Student: What is the target?

Tutor: It is a bacterial DUF1064 domain-containing protein, or possibly one domain of it, paired here with a nanobody. All structures and binding effects are predictions, not measurements.

Student: Here are the sequences, each numbered sequentially rather than by an antibody scheme.

Target: MRIRKGKARARRVPGTMNKTEQAYNEVLQTRLEAGELLSVKFEPMKLRLADRTFYEPDFLVVLSNGEMEFHEVKGRPGQGPGGWMDDARVKIKVAAKEYWEYHFVGVSKLPRDGGWKVERF

Starting nanobody: QVQLQESGGGLVQAGGSLRLSCAASGTIDGIIGMGWYRQAPGKEREFVAAITSSGRTLYADSVKGRFTISRDNAKNTVYLQMNSLKPEDTAVYYCAVGRFNWELFELYRYWGQGTQVTVSS

Co-folded model of the target and the binder:
């Protein structure tokens, strides 16, 4: 599936990271400085999942071996039983099947500065 | 641009085997994965198998255990070994290649012309 040209990339300014996304970005920047990653981009692109249905991962990272991963930061506002958290998981699963060229990763901040929980899809 | 050359299709009796090949040429830098889809008459094109540049393999449930995907990186060629073929495997098989264009920051998927596989009962 091809991302629609001219709609989302060159003419858009990425939004502002929330506090959780900023915290995760610091982890990613540390990995970038350490040479584990080749590239990190916030709100990299929209992935078309179906007619008029898009998913925008929080980050695209490129590993030192060239593998590409989309990372989704969990714990965004509005979470509750059956809320958009469930919708986001569905979109990630659909995206992972449709865009098999990439890894899809969900990350959740652990309490008490305990780091991050990683879920691979 | 990426050019794809498919081969290996044909007519085979149920229980038999075929090996499909797809060689990629042209603008091959940035290829992040190669795979196969199929389309039977009157049905939608469906995913069969894929292999990423890191060697990760994925299979549709309907072919697991019977089909094996592999890649020769030196030849930019993907292979699909199809064993224990069934009449329901009858379809046109299409090679698919995923390429990331770093200059434009865009995802592209290229398709072959297709090769017919017919499994007689």
């Amino acid at each position: 599936m091809r991302i629609r040209k001219g709609k989302a990339r060159a003419r858009r300014v990425p939004g502002t990271m929330n506090k959780t996304e900023q915290a995760y970005n610091e982890v990613l920047q540390t990995r970038l400085e350490a040479g584990e990653l080749l590239s990190v981009k916030f709100e990299p692109m929209k992935l078309r999942l179906a007619d008029r249905t898009f998913y925008e991962p929080d980050f695209l990272v490129v590993l030192s071996n060239g593998e590409m991963e989309f990372h989704e930061v969990k714990g965004r506002p509005g979470q509750g039983p059956g809320g958009w958290m469930d919708d986001a998981r569905v979109k990630i699963k659909v995206a992972a099947k449709e865009y098999w060229e990439y890894h899809f990763v969900g990350v959740s901040k652990l309490p008490r500065d305990g780091g991050w929980k990683v879920e691979r899809f | 641009q990426v050019q794809l050359q498919e081969s290996g299709g044909g007519l085979v009796q149920a229980g038999g085997s075929l090996r499909l090949s797809c060689a990629a040429s042209g603008t091959i830098d940035g290829i992040i994965g190669m795979g196969w889809y199929r389309q039977a008459p009157g049905k939608e094109r469906e995913f069969v198998a894929a292999i990423t540049s890191s060697g990760r393999t994925l299979y549709a449930d309907s072919v697991k255990g019977r089909f094996t995907i592999s890649r020769d990186n030196a030849k930019n060629t993907v292979y699909l070994q199809m064993n224990s073929l069934k009449p329901e495997d009858t379809a046109v098989y299409y090679c698919a290649v995923g390429r990331f264009n770093w200059e434009l920051f865009e995802l592209y998927r290229y398709w072959g012309q297709g090769t017919q596989v017919t499994v007689s009962s």

Where is the site?

Tutor: Mostly on the target's strands and loops. Met45, Leu60, Val62, Met68 and Tyr102 offer a nonpolar surface, with Lys41, Glu67, Glu98 and Glu101 nearby. The target's Trp100 meets the binder's Tyr37, Phe47, Ala50 and Leu58.

Student: What does the first trial, S54D/L58F/E106H, do?

Tutor: It is predicted to destabilize the complex greatly, and no reliable pose emerges. In CDR2, Ser54 hydrogen-bonds to the target's Glu67, which may repel an aspartate, and phenylalanine at 58 may crowd the target's Trp100. Glu106 has no lasting contact. The mutations' shares cannot be separated.

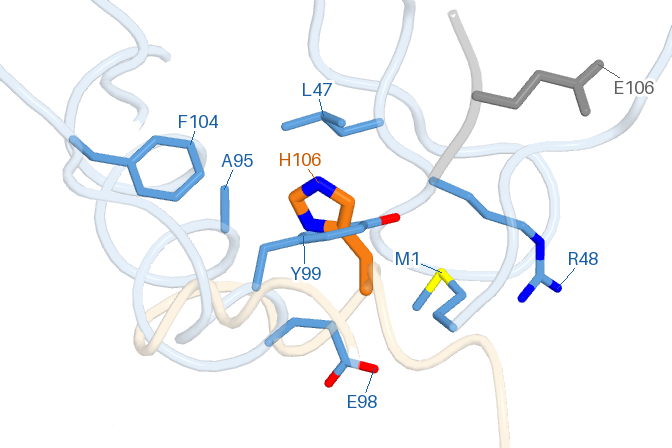
E106H overlaid on the earlier pose near target Leu47, Arg48 and Tyr99, with the old side chain gray, the new orange and target residues blue. Only one of the repeated predictions is pictured each time, with dashes for its possible hydrogen bonds; the description keeps to bonds found in a majority of the models.

Student: And E106Q?

Tutor: This is predicted to stabilize the complex, and becomes the running best. It removes a negative charge from CDR3, but neither side chain touches the target steadily, so the contacts do not explain the gain.

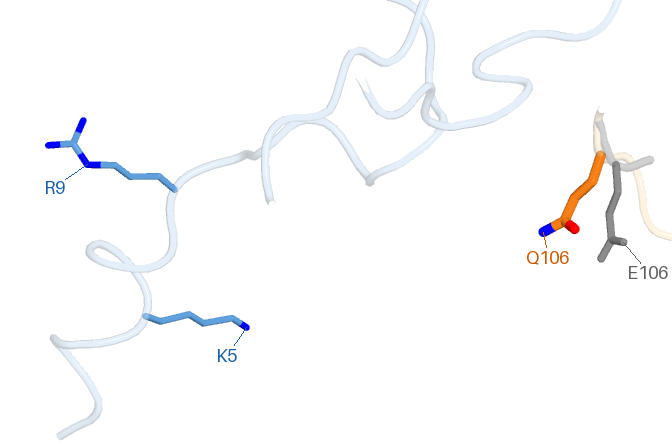
E106Q with target Lys5 and Arg9.

Student: What about G33P/G35S/T52V?

Tutor: Predicted stability falls. All three new residues pack against the target's Trp100, but valine lacks the hydroxyl that bonds Thr52 to the target's Glu67. The pose shifts, taking the binder's Ile32 off Met68 and Glu101. The added packing seems not to repay the disturbance.

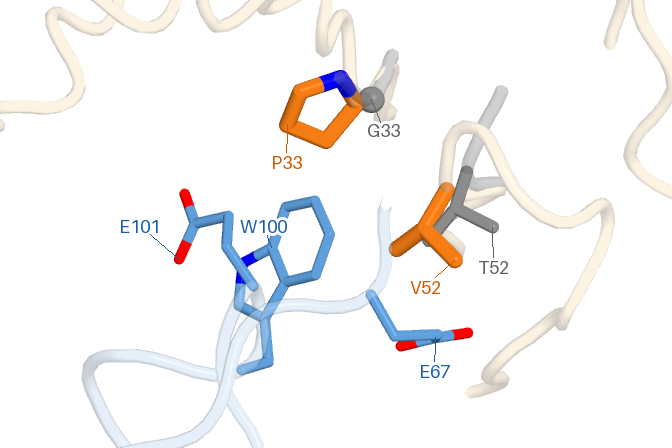
T52V and G33P with target Glu67, Trp100 and Glu101, the old binder overlaid on the new pose.

Student: How does I32E/I51L/R109E fare?

Tutor: Strong destabilization is predicted, with no dependable pose. CDR1's Ile32 rests on the target's Met68 and Glu101, while CDR3's Arg109 forms salt bridges with the target's Glu98 and Glu101. Glutamates at both positions would plausibly be repelled. Ile51 only grazes the target.

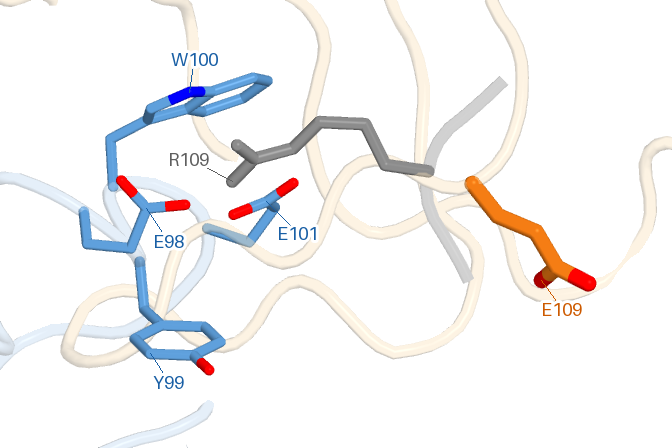
R109E overlaid on the earlier pose, with target Glu98, Trp100 and Glu101.

Student: And R56E/A96R/R109L?

Tutor: These too are predicted to destabilize the complex severely, leaving the pose uncertain. The binder's Arg56 bonds to the target's Trp100 backbone and lies against His103. Glutamate cannot donate that bond, leucine cannot replace Arg109's salt bridges, and arginine at 96 adds bulk near Trp100. Any could contribute.

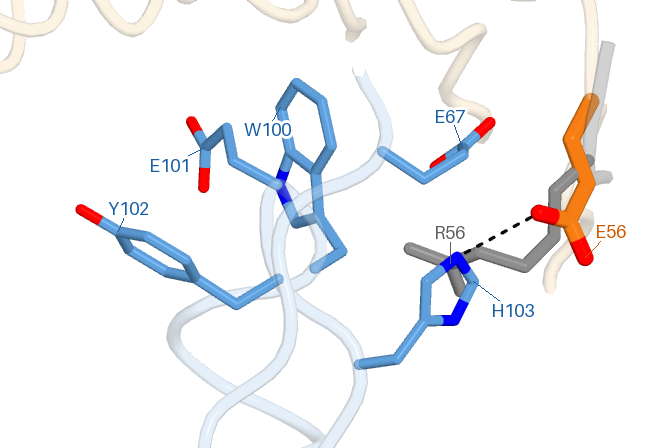
R56E with target Glu67, Trp100 and His103.

Student: What happens with I51V/S54N/R109K?

Tutor: The prediction is a much less stable complex. Val51 still grazes the target's Trp100, and Asn54 still bonds to Glu67. Lys109 keeps the Glu101 salt bridge and the Glu98 backbone bond, but loses the Glu98 salt bridge and Trp100 packing. Arginine's broad, flat tip may matter beyond its charge.

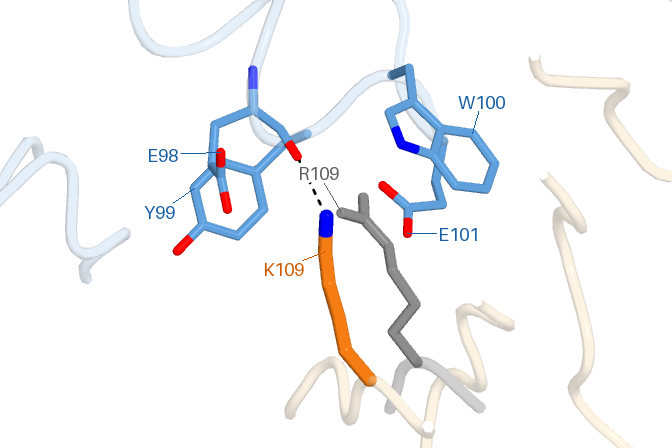
R109K with target Glu98, Trp100 and Glu101.

Student: And G35L/F100I/R109F?

Tutor: A large predicted destabilization, without a trustworthy pose. The binder's Phe100, in CDR3, covers the target's Met45 and Met68, which isoleucine may reach less well. Leu35 may crowd the target's Trp100, and Phe109 offers the glutamates no charge.

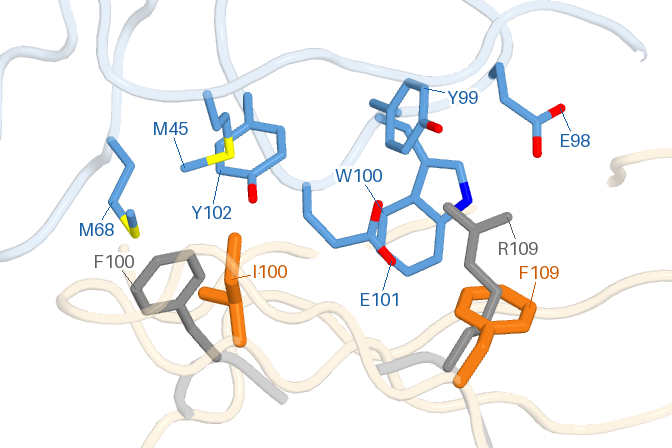
R109F and F100I overlaid on the earlier pose, with target Met45, Met68, Glu98 and Glu101.

Student: What does G98Y do?

Tutor: On its own, it is predicted to destabilize the complex sharply, and the pose becomes unreliable. The binder's Gly98, in CDR3, just brushes the target's Trp100 and Glu101. There may be no room for a ring, or the loop may need glycine's flexibility.

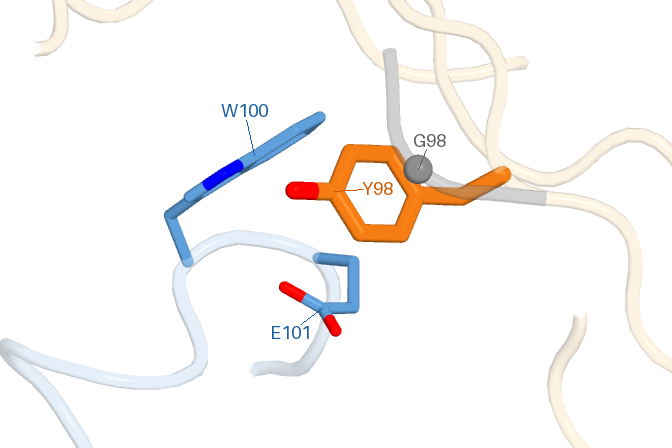
G98Y with target Trp100 and Glu101.

Student: How about S54G/W102F/Y108E?

Tutor: Together they are predicted to stabilize the complex, giving a new running best. Gly54 bonds to the target's Glu67 through its backbone, so a side chain seems dispensable there. The binder's Phe102 keeps tryptophan's contact with Met68 but here loses Val62. Position 108 has no steady contact either way. These contacts leave the gain unexplained.

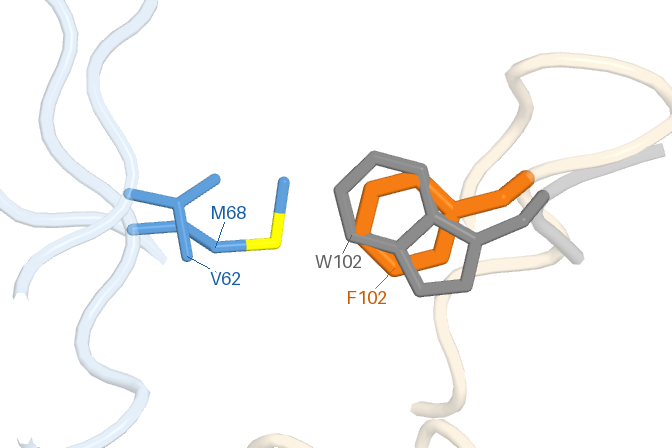
W102F with target Val62 and Met68.

Student: And G98E?

Tutor: Predicted stability drops steeply, with no settled pose. The target's Glu101 could repel the new acid, but since neutral tyrosine also fares badly, losing glycine's small size or flexibility is the likelier shared cause.

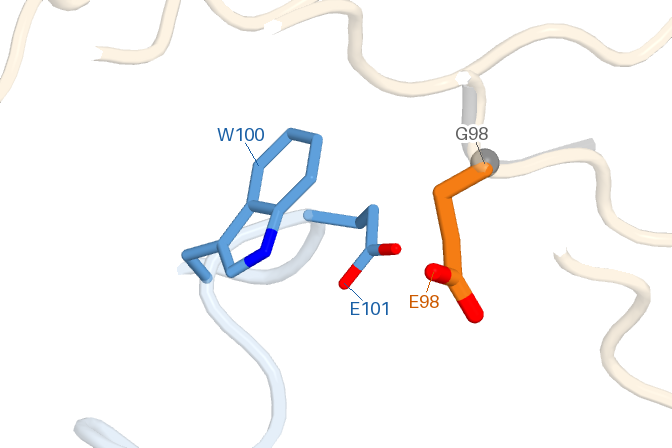
G98E overlaid on the earlier pose, with target Trp100 and Glu101.

Student: What of I32V/M34F/G98R?

Tutor: The set is predicted to destabilize the complex markedly. Val32 keeps isoleucine's partners, and position 34 still only skims the target. Arg98 gains a salt bridge to the target's Glu101 and packs against Tyr99, but the binder's Thr52 loses its bond to Glu67, and its Phe100 leaves the target's Tyr102. Even a complementary charge may not make up for losing glycine.

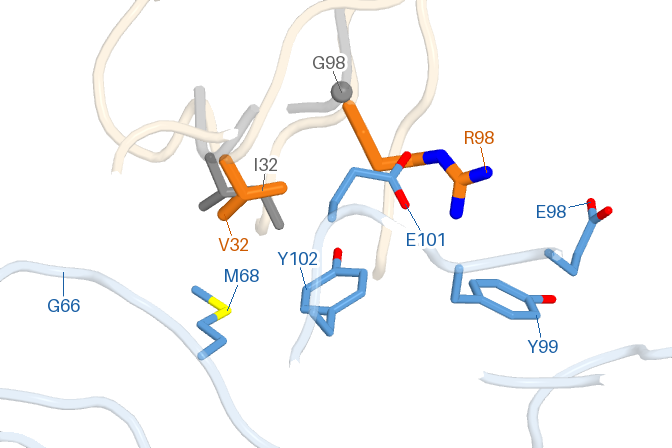
I32V and G98R with target Met68, Tyr99, Glu101 and Tyr102.

Student: And A50S/G98R/F100V?

Tutor: Heavy destabilization is predicted, and no clear pose forms. Besides replacing Gly98, this puts a hydroxyl where the binder's Ala50 meets the target's Trp100. It also shrinks the binder's Phe100, probably uncovering some of the target's Met45, Met68 and Tyr102.

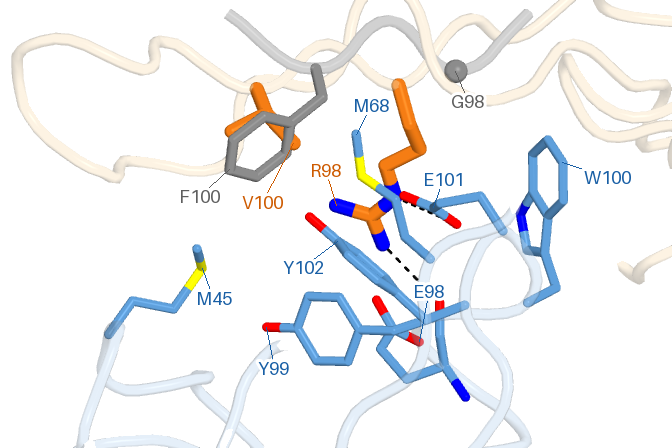
G98R and F100V with target Met45, Met68, Glu101 and Tyr102.

Student: What does F105L/L107N/R109Y give?

Tutor: A far less stable predicted complex, of doubtful pose. In CDR3, Phe105 spans the target's Lys41, Pro44, Met45 and Leu60, and Leu107 lies against its Glu101 and Tyr102. A smaller residue at 105 and a polar one at 107 may weaken that packing, while Tyr109 cannot form salt bridges.

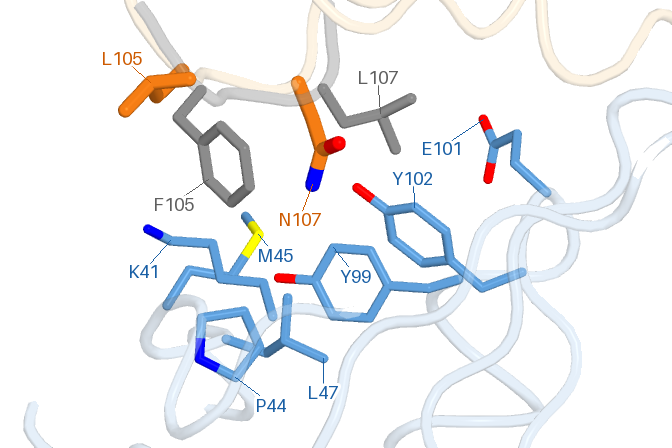
F105L and L107N overlaid on the earlier pose, with target Lys41, Pro44, Met45 and Tyr102.

Student: And I32V/T52W/F105L?

Tutor: They are predicted to destabilize the complex substantially. Val32 keeps its partners, and Trp52 trades threonine's Glu67 bond for broad packing and bonds to the target's Trp100 and Glu101 backbone. But the binder's Arg56 loses its bonds to the target backbone, Phe47 leaves Trp100, and Leu105 retains only Lys41. The new ring may displace useful contacts.

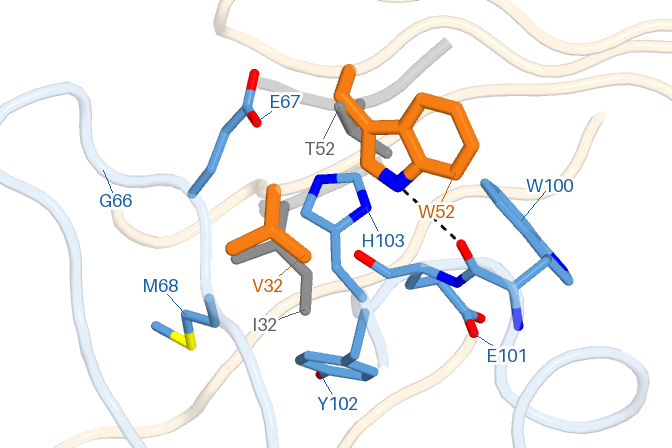
T52W and I32V with target Glu67, Met68, Trp100 and Glu101.

Student: How does L107T do?

Tutor: It is predicted to destabilize the complex. Threonine gives up the target's Glu101, touches Tyr99 and hydrogen-bonds to Tyr102. Beside these rings, a larger nonpolar side chain is apparently worth more than that bond.

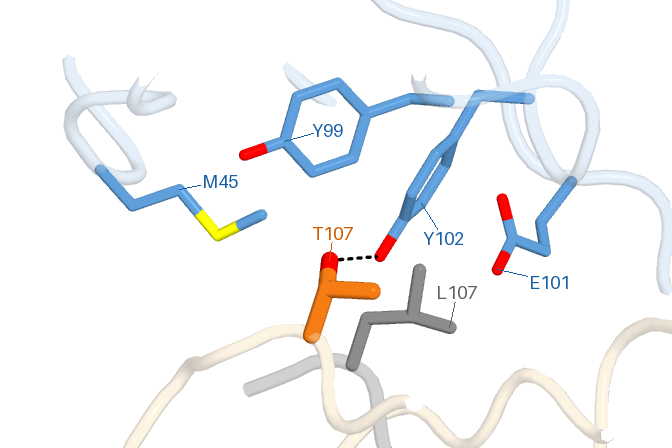
L107T with target Tyr99, Glu101 and Tyr102.

Student: And I32L/S53F/L107I?

Tutor: Stabilization is predicted, so this becomes the running best. Leu32 keeps the target's Met68, Glu101 and Tyr102, while CDR2's Phe53 only grazes Asn65. Ile107 leaves Glu101 and packs against the target's Met45, Tyr99 and Tyr102, and the binder's Phe100 reaches Leu60. Better nonpolar packing may outweigh the hydrogen bonds lost from Thr52 and Arg56, though no mutation is isolated.

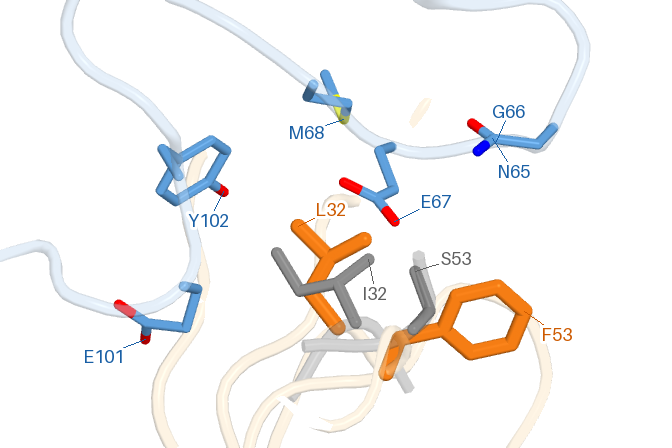
I32L and S53F with target Asn65, Met68, Glu101 and Tyr102.

Student: What about L32V/F105L/I107L?

Tutor: That is predicted to destabilize the complex greatly. Val32 loses the target's Tyr102, Leu107 exchanges Met45 for Glu101, and Leu105 again holds only Lys41. Thinner coverage of the nonpolar surface is a likely cause.

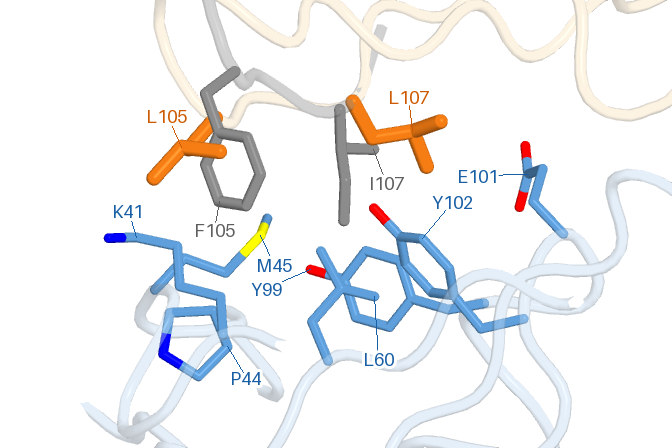
I107L and F105L with target Lys41, Pro44, Met45, Leu60 and Tyr102.

Student: Which design is best overall?

Tutor: The one carrying I32L/S53F/S54G/W102F/E106Q/L107I/Y108E. Its modelled interface is confident, and its predicted complex is far more stable than the starting one.

Final nanobody: QVQLQESGGGLVQAGGSLRLSCAASGTIDGILGMGWYRQAPGKEREFVAAITFGGRTLYADSVKGRFTISRDNAKNTVYLQMNSLKPEDTAVYYCAVGRFNFELFQIERYWGQGTQVTVSS

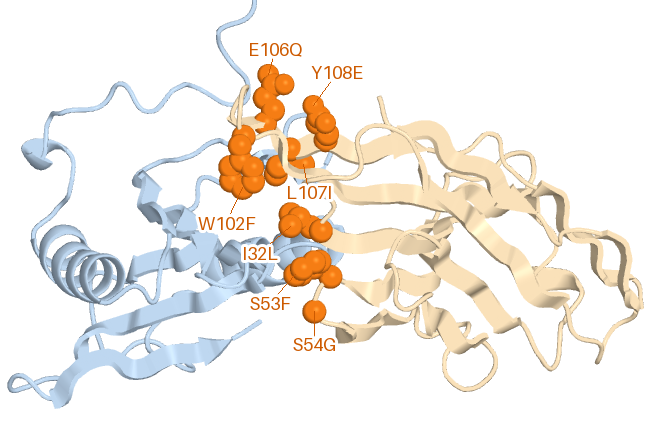
The final complex, target pale blue and binder pale orange, with side chains that differ from the start as orange spheres.

Student: So what does this target want from a binder?

Tutor: The predictions favor aromatic rings at binder positions 100, 102 and 105, with leucine at 32 and isoleucine at 107, covering the surface around the target's Met45, Met68 and Tyr102. They favor keeping the binder's Tyr37, Phe47, Ala50 and Leu58 around the target's Trp100, Arg56 bonded to that residue's backbone, and Arg109 beside the target's Glu98 and Glu101. Glycine suits binder position 98, and glutamine is preferred to glutamate at 106.

They disfavor replacing Gly98 or putting a polar residue at 107, each seen in single mutations. Evidence from combinations also argues against replacing Arg109, shrinking the binder's Phe100 or Phe105, and facing the target's glutamates with acids.